# Designing a minibinder against a DUF6057 family protein

An arginine stands among the aromatic side chains of a helical site on our target, a DUF6057 family protein from Bacteroidales, offering both a positive charge and a long flank to lean on. All structures and binding outcomes here come from a model; none is a measurement.

Target sequence: MLNLGPELSYLCDRDSTNRMAFEYLMSNLILSNQITRFAENLGRIRNFAYPSLPRLYEEALYSYKLGVDDETFQALGFTISQETEKRFRNYYILYQHKELKKLKEQFGDTFWYYLHFLSPYGNKIIDK

Starting binder, 70 residues: NKAEKFKELLRSFKREFIKNPKNYSEEQAEKMIEKLFKEISKFPKEDIKDLLEAFDSLFDTIIFYFLFFN

That arginine is target Arg89. From the binder's third helix, Asp56 and Asp60 form salt bridges with it and Phe59 rests against it. Further along, Ile63, Phe64, Leu67, Phe68 and Phe69 cover a largely hydrophobic surface. On the binder's first helix, Lys14 pairs with target Asp70, and Ile18 lies against target Gly67 and Val68.

Each variant is compared with the baseline, the best design so far. All replacements are in the binder.

## 1. Lys14Arg/Asp56Tyr

Lys14Arg/Asp56Tyr is predicted to be strongly deleterious, and the model cannot place the binder reliably. Arginine retains the charge that pairs with target Asp70, whereas tyrosine puts a bulky neutral ring where an acid meets target Arg89. Chemistry makes tyrosine the likelier culprit.

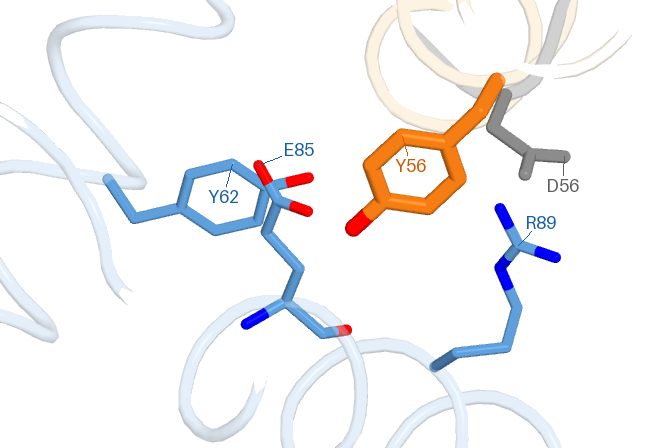
Asp56Tyr laid onto the earlier pose near target Tyr62, Glu85 and Arg89, with the old side chain gray, the new one orange and target residues blue. Each close-up shows one of several predicted models, with close polar atoms joined by dashes; only those that persist from model to model count as bonds in the text.

## 2. Lys14Glu/Asp60Asn

With Lys14Glu/Asp60Asn, predicted binding is far weaker, and no dependable pose emerges. Glu14 would face target Asp70 with a like charge. Asn60 could still hydrogen-bond to target Tyr62 but cannot form a salt bridge with Arg89. Either change could be responsible.

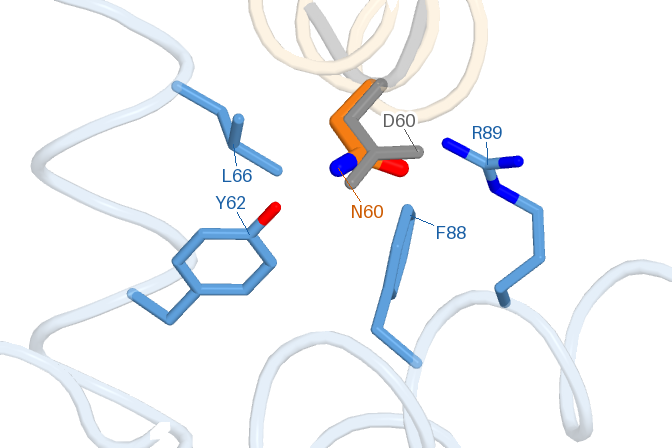
Asp60Asn laid onto the earlier pose, with target Tyr62, Leu66, Phe88 and Arg89.

## 3. Ile18Leu/Asp60Val

The Ile18Leu/Asp60Val variant is much less likely to bind, by the model, and its placement is uncertain. Leucine is a conservative substitute. Valine, however, can reproduce neither the hydrogen bond of Asp60 to target Tyr62 nor its salt bridge with Arg89.

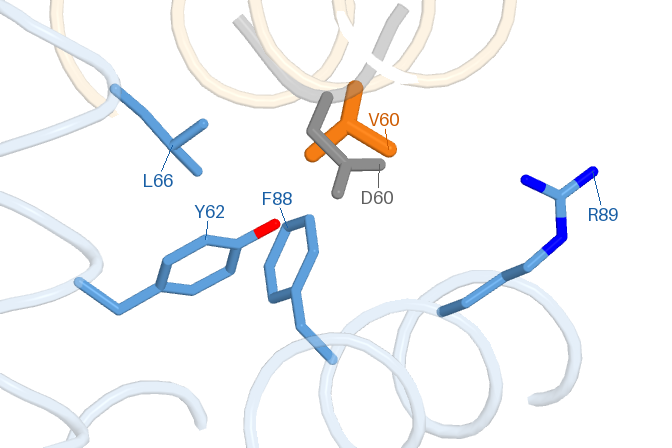
Asp60Val beside target Tyr62, Leu66, Phe88 and Arg89.

## 4. Ile18Leu/Asp56Leu

Ile18Leu/Asp56Leu is predicted to be neutral. Leu18 covers target Gly67 and Val68 as isoleucine does. Leu56 trades the salt bridge for nonpolar contact with target Arg89, which binder Asp60 now also leans on while Phe59 loses touch. The charge at 56 appears dispensable here. The baseline stays.

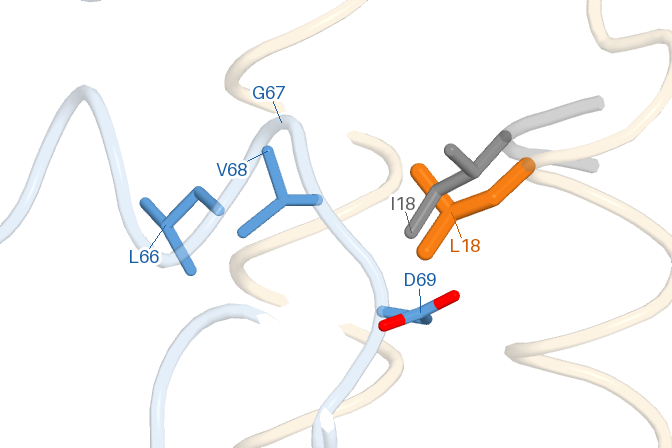
Ile18Leu beside target Leu66, Gly67, Val68 and Asp69.

## 5. Ile18Leu/Ser41Gln

For Ile18Leu/Ser41Gln, the predicted effect is positive. Leu18 keeps the same target partners, and position 41, on the second helix, has no lasting target contact before or after. Both new residues generally favor helices more than the old ones, but the contacts do not explain the gain. Both enter the baseline.

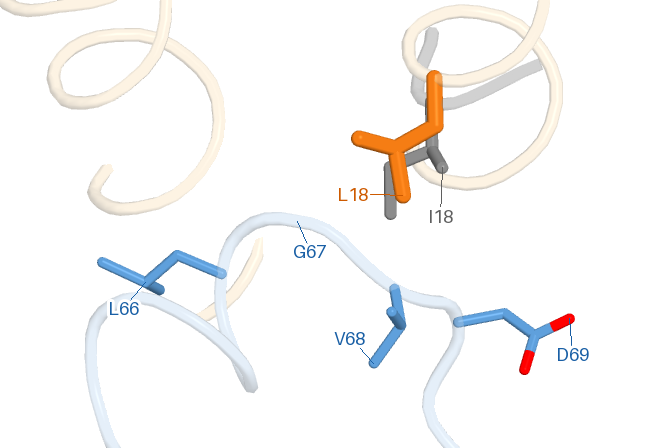
Ile18Leu with target Leu66, Gly67, Val68 and Asp69.

## 6. Phe59Pro/Phe69Val

Phe59Pro/Phe69Val is far inferior by the score and yields no trustworthy pose. Proline lacks a backbone amide hydrogen and probably distorts the main binding helix. Valine also shortens the side chain that reaches target Ile125.

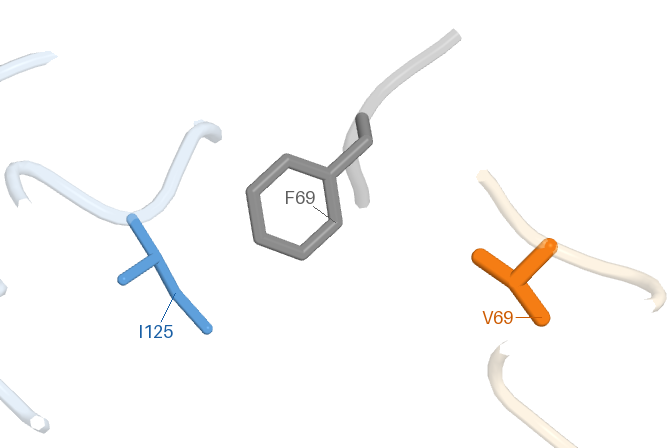
Phe69Val laid onto the earlier pose beside target Ile125.

## 7. Phe59Met/Asn70Met

Predicted binding is weaker with Phe59Met/Asn70Met. Met59 loses the ring's contact with target Arg89, against which binder Asp56 and Asp60 now settle. At the binder's tip, Met70 turns a glancing contact with target Lys124 into a backbone hydrogen bond. An added bond thus need not improve a design, and the cause of the decline is unclear.

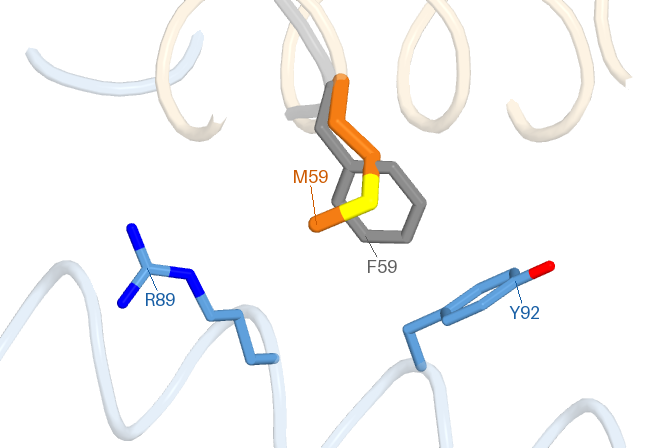
Phe59Met near target Arg89 and Tyr92.

## 8. Arg15Lys/Asp60Glu

Arg15Lys/Asp60Glu has a large negative predicted effect, leaving the pose unresolved although both charges are conserved. Binder Arg15 only grazes target Asp69 and Glu71, whereas Asp60 fits closely among Tyr62, Leu66, Phe88 and Arg89. Glutamate's extra methylene may push the carboxylate out of position.

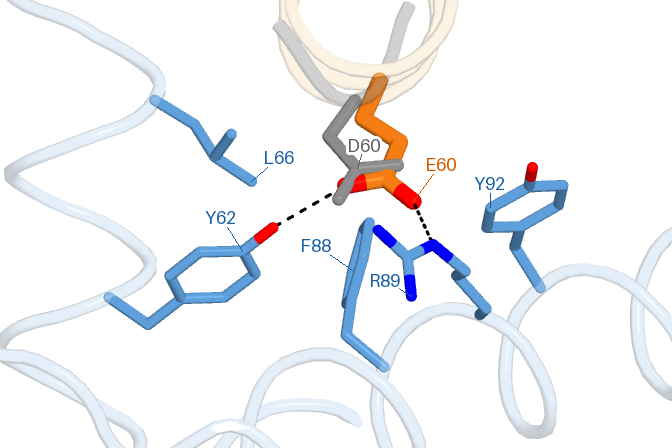
Asp60Glu with target Tyr62, Leu66, Phe88, Arg89 and Tyr92.

## 9. Lys14Arg/Phe59Gln

Lys14Arg/Phe59Gln is predicted to be strongly beneficial. Arg14 keeps the salt bridge to target Asp70 and adds hydrogen bonds to the backbone of target Lys65 and Val68, as its broad guanidinium group is well suited to do. Gln59 leaves target Arg89, and binder Asp56 and Asp60 nestle against that residue. Binder Leu67 gains a backbone hydrogen bond to target Lys124 but loses Phe88, and Asp60 no longer presses on Tyr62, though their hydrogen bond remains.

The arginine network is a plausible cause, but neither replacement is tested alone. Both are carried forward.

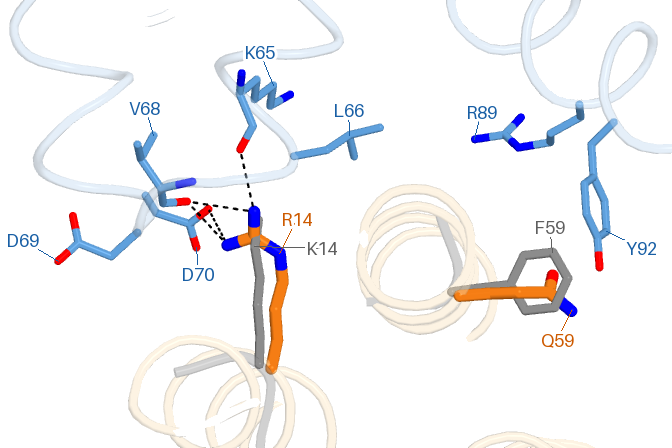
Lys14Arg/Phe59Gln with target Lys65, Val68, Asp70 and Arg89 among the residues drawn.

## 10. Leu18Lys/Asp60Glu

By the model, Leu18Lys/Asp60Glu is much less likely to bind. Lys18 pairs with target Asp70 and bonds to the Val68 backbone, while binder Arg14 loses its bonds to that stretch of backbone, suggesting competition. Glu60 keeps the salt bridge to target Arg89 but gives up Tyr62, Leu66 and Phe88. New contacts near the binder's C-terminus evidently do not compensate.

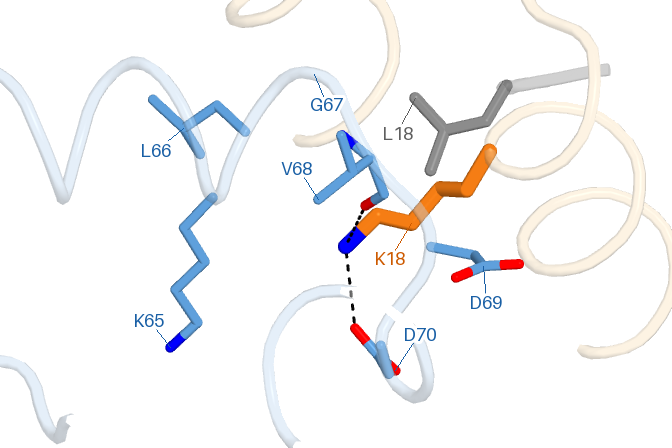
Leu18Lys beside the target segment from Lys65 to Asp70.

## 11. Arg14Ala/Phe64Lys

The predicted effect of Arg14Ala/Phe64Lys is neutral. Yet neither new residue holds on to the target: the Arg14 network is gone, as is the fit of Phe64 against target Ser63, Leu66, Phe88 and Ile125. The binder adopts another pose, so the tie does not show that these contacts are expendable in the original one. The baseline is retained.

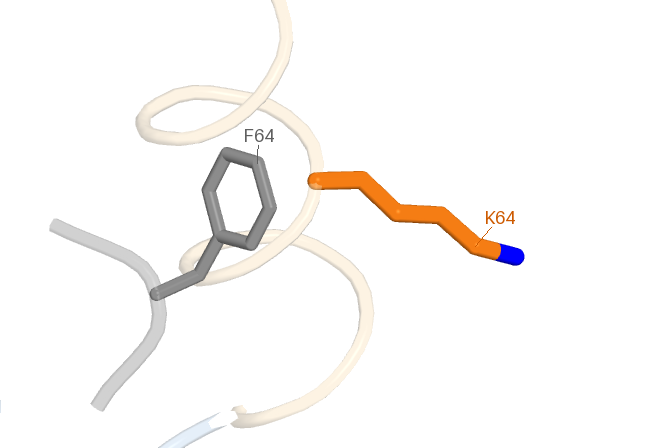
Phe64Lys with the old binder laid onto the new pose, where no target residue is near enough to draw.

## 12. Asp56Glu/Asp60Ile

With Asp56Glu/Asp60Ile, predicted binding is much weaker. Glu56 only brushes target Arg89. Ile60 lies against target Leu66, Phe88, Arg89 and Tyr92, but the Tyr62 hydrogen bond and Arg89 salt bridge vanish, and binder Ile63 loses Phe88. Hydrophobic contact seems a poor substitute for these polar links.

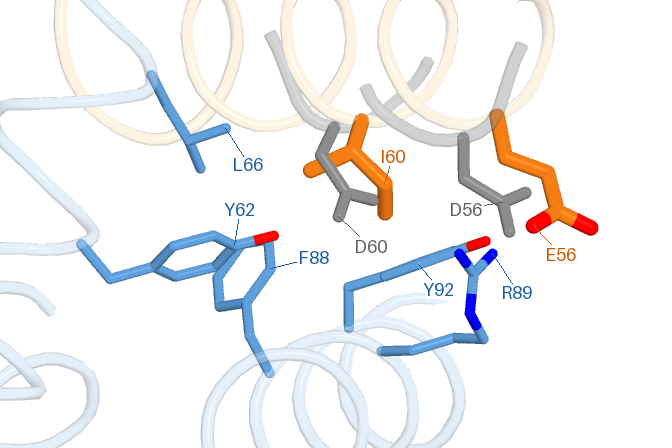
Asp56Glu/Asp60Ile with target Tyr62, Leu66, Phe88, Arg89 and Tyr92.

## 13. Phe64Leu/Leu67Val

Phe64Leu/Leu67Val is inferior by the score. Leu64 no longer reaches target Ile125. Val67 keeps target Tyr92 and Tyr95, but exchanges the His116 packing and Lys124 bond for a backbone hydrogen bond to His116. Binder Phe68 also loses its backbone bond with Ile125. Despite new contacts elsewhere, the smaller side chains probably fill this surface less well.

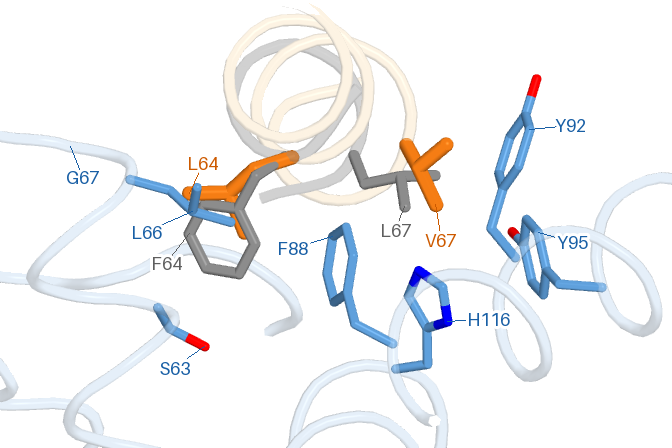
Phe64Leu/Leu67Val with target Ser63, Leu66, Phe88, Tyr92, Tyr95 and His116 among the residues drawn.

## 14. Phe64Gln/Phe66Leu

Phe64Gln/Phe66Leu is predicted to be deleterious, and the binder relocates. Gln64 skims target Glu7, while binder Leu66 meets target Leu11 in place of phenylalanine's faint contact with Lys124. As in variant 11, a polar residue at 64 accompanies a changed pose, suggesting that the ring helps locate the helix.

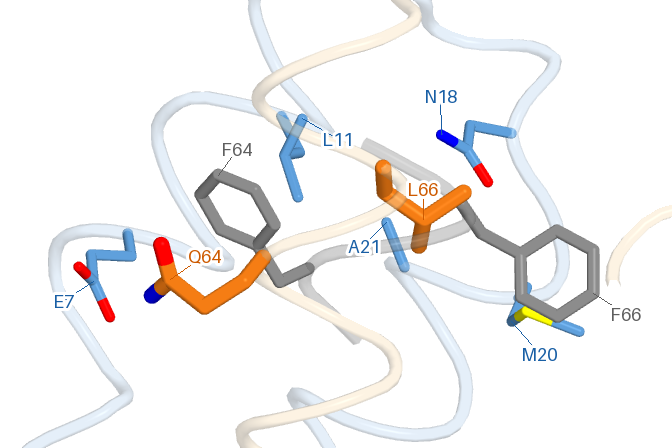
Phe64Gln/Phe66Leu with the old binder laid onto the new pose, near target Glu7, Leu11, Asn18, Met20 and Ala21.

## 15. Ser12Asn/Phe69Lys

Ser12Asn/Phe69Lys is more likely to bind, by the model. Position 12 stays clear of the target. Lys69 keeps contact with target Ile125, presumably through its aliphatic stem, but loses Asp127, with no salt bridge appearing. Binder Asp60 also stops leaning on target Arg89 while still pairing with it. These contacts leave the gain unexplained. Both replacements join the baseline.

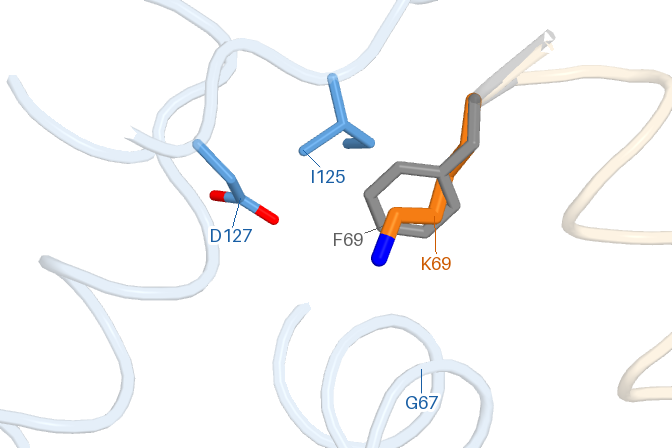
Phe69Lys beside target Gly67, Ile125 and Asp127.

## 16. Asp56Tyr/Lys69Val

For Asp56Tyr/Lys69Val, the predicted effect is strongly negative, with no reliable placement. Tyrosine removes a salt bridge to target Arg89, and valine may be too short for target Ile125. Since Leu56 is tolerated in variant 4, bulk is a likelier problem at 56 than lost charge. Tyr56 and Val69 each appear in an earlier steep decline, so neither can be singled out.

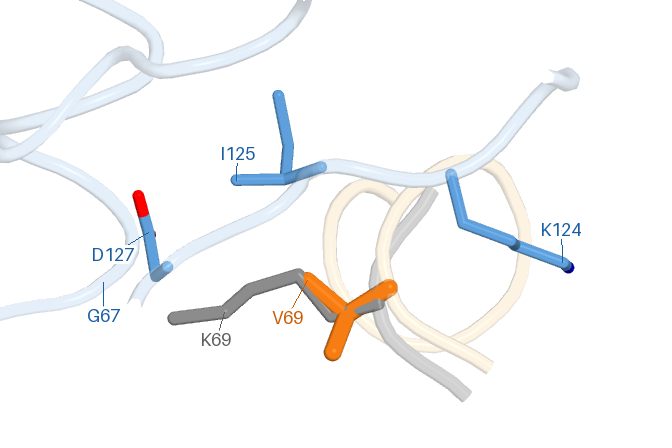
Lys69Val laid onto the earlier pose, with target Gly67, Lys124, Ile125 and Asp127.

## The final design and what the target wants

The best design is variant 15, carrying Ser12Asn/Lys14Arg/Ile18Leu/Ser41Gln/Phe59Gln/Phe69Lys. Its interface is modelled confidently, and its predicted binding is far stronger than that of the start.

Final binder: NKAEKFKELLRNFRREFLKNPKNYSEEQAEKMIEKLFKEIQKFPKEDIKDLLEAFDSLQDTIIFYFLFKN

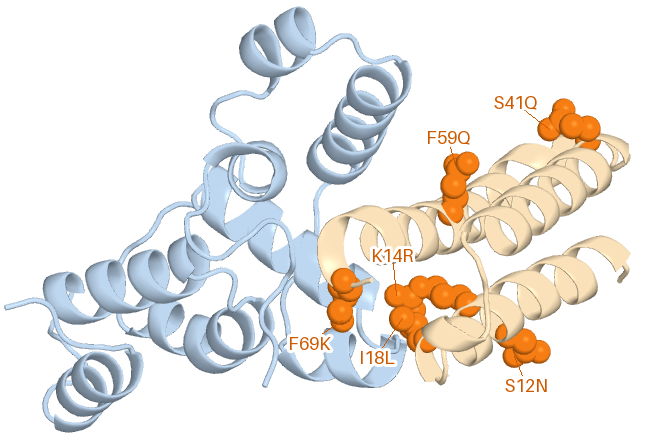
The final complex, with the target pale blue, the binder pale orange and side chains that differ from the start as orange spheres.

The predictions favor aspartate at binder position 60, short and charged, linking target Tyr62 and Arg89. Every variant that replaces it fares far worse, though always with a second replacement. Position 56 accepts aspartate or leucine beside Arg89, and 59 needs no ring. On the first helix, the model favors Arg14 against target Asp70 and the nearby backbone, with an aliphatic residue at 18.

The hydrophobic surface appears to want large nonpolar side chains: binder Phe64 against target Leu66, Phe88 and Ile125, and Leu67 against Tyr92, Tyr95 and His116. Binder Ile63 and Phe68 complete this patch but are never varied. At 69, lysine or phenylalanine reaches target Ile125.

On this paired evidence, the predictions argue against an acid at 14, lysine at 18, tyrosine at 56, proline in the binding helix, smaller or polar residues at 64, and valine at 67 or 69.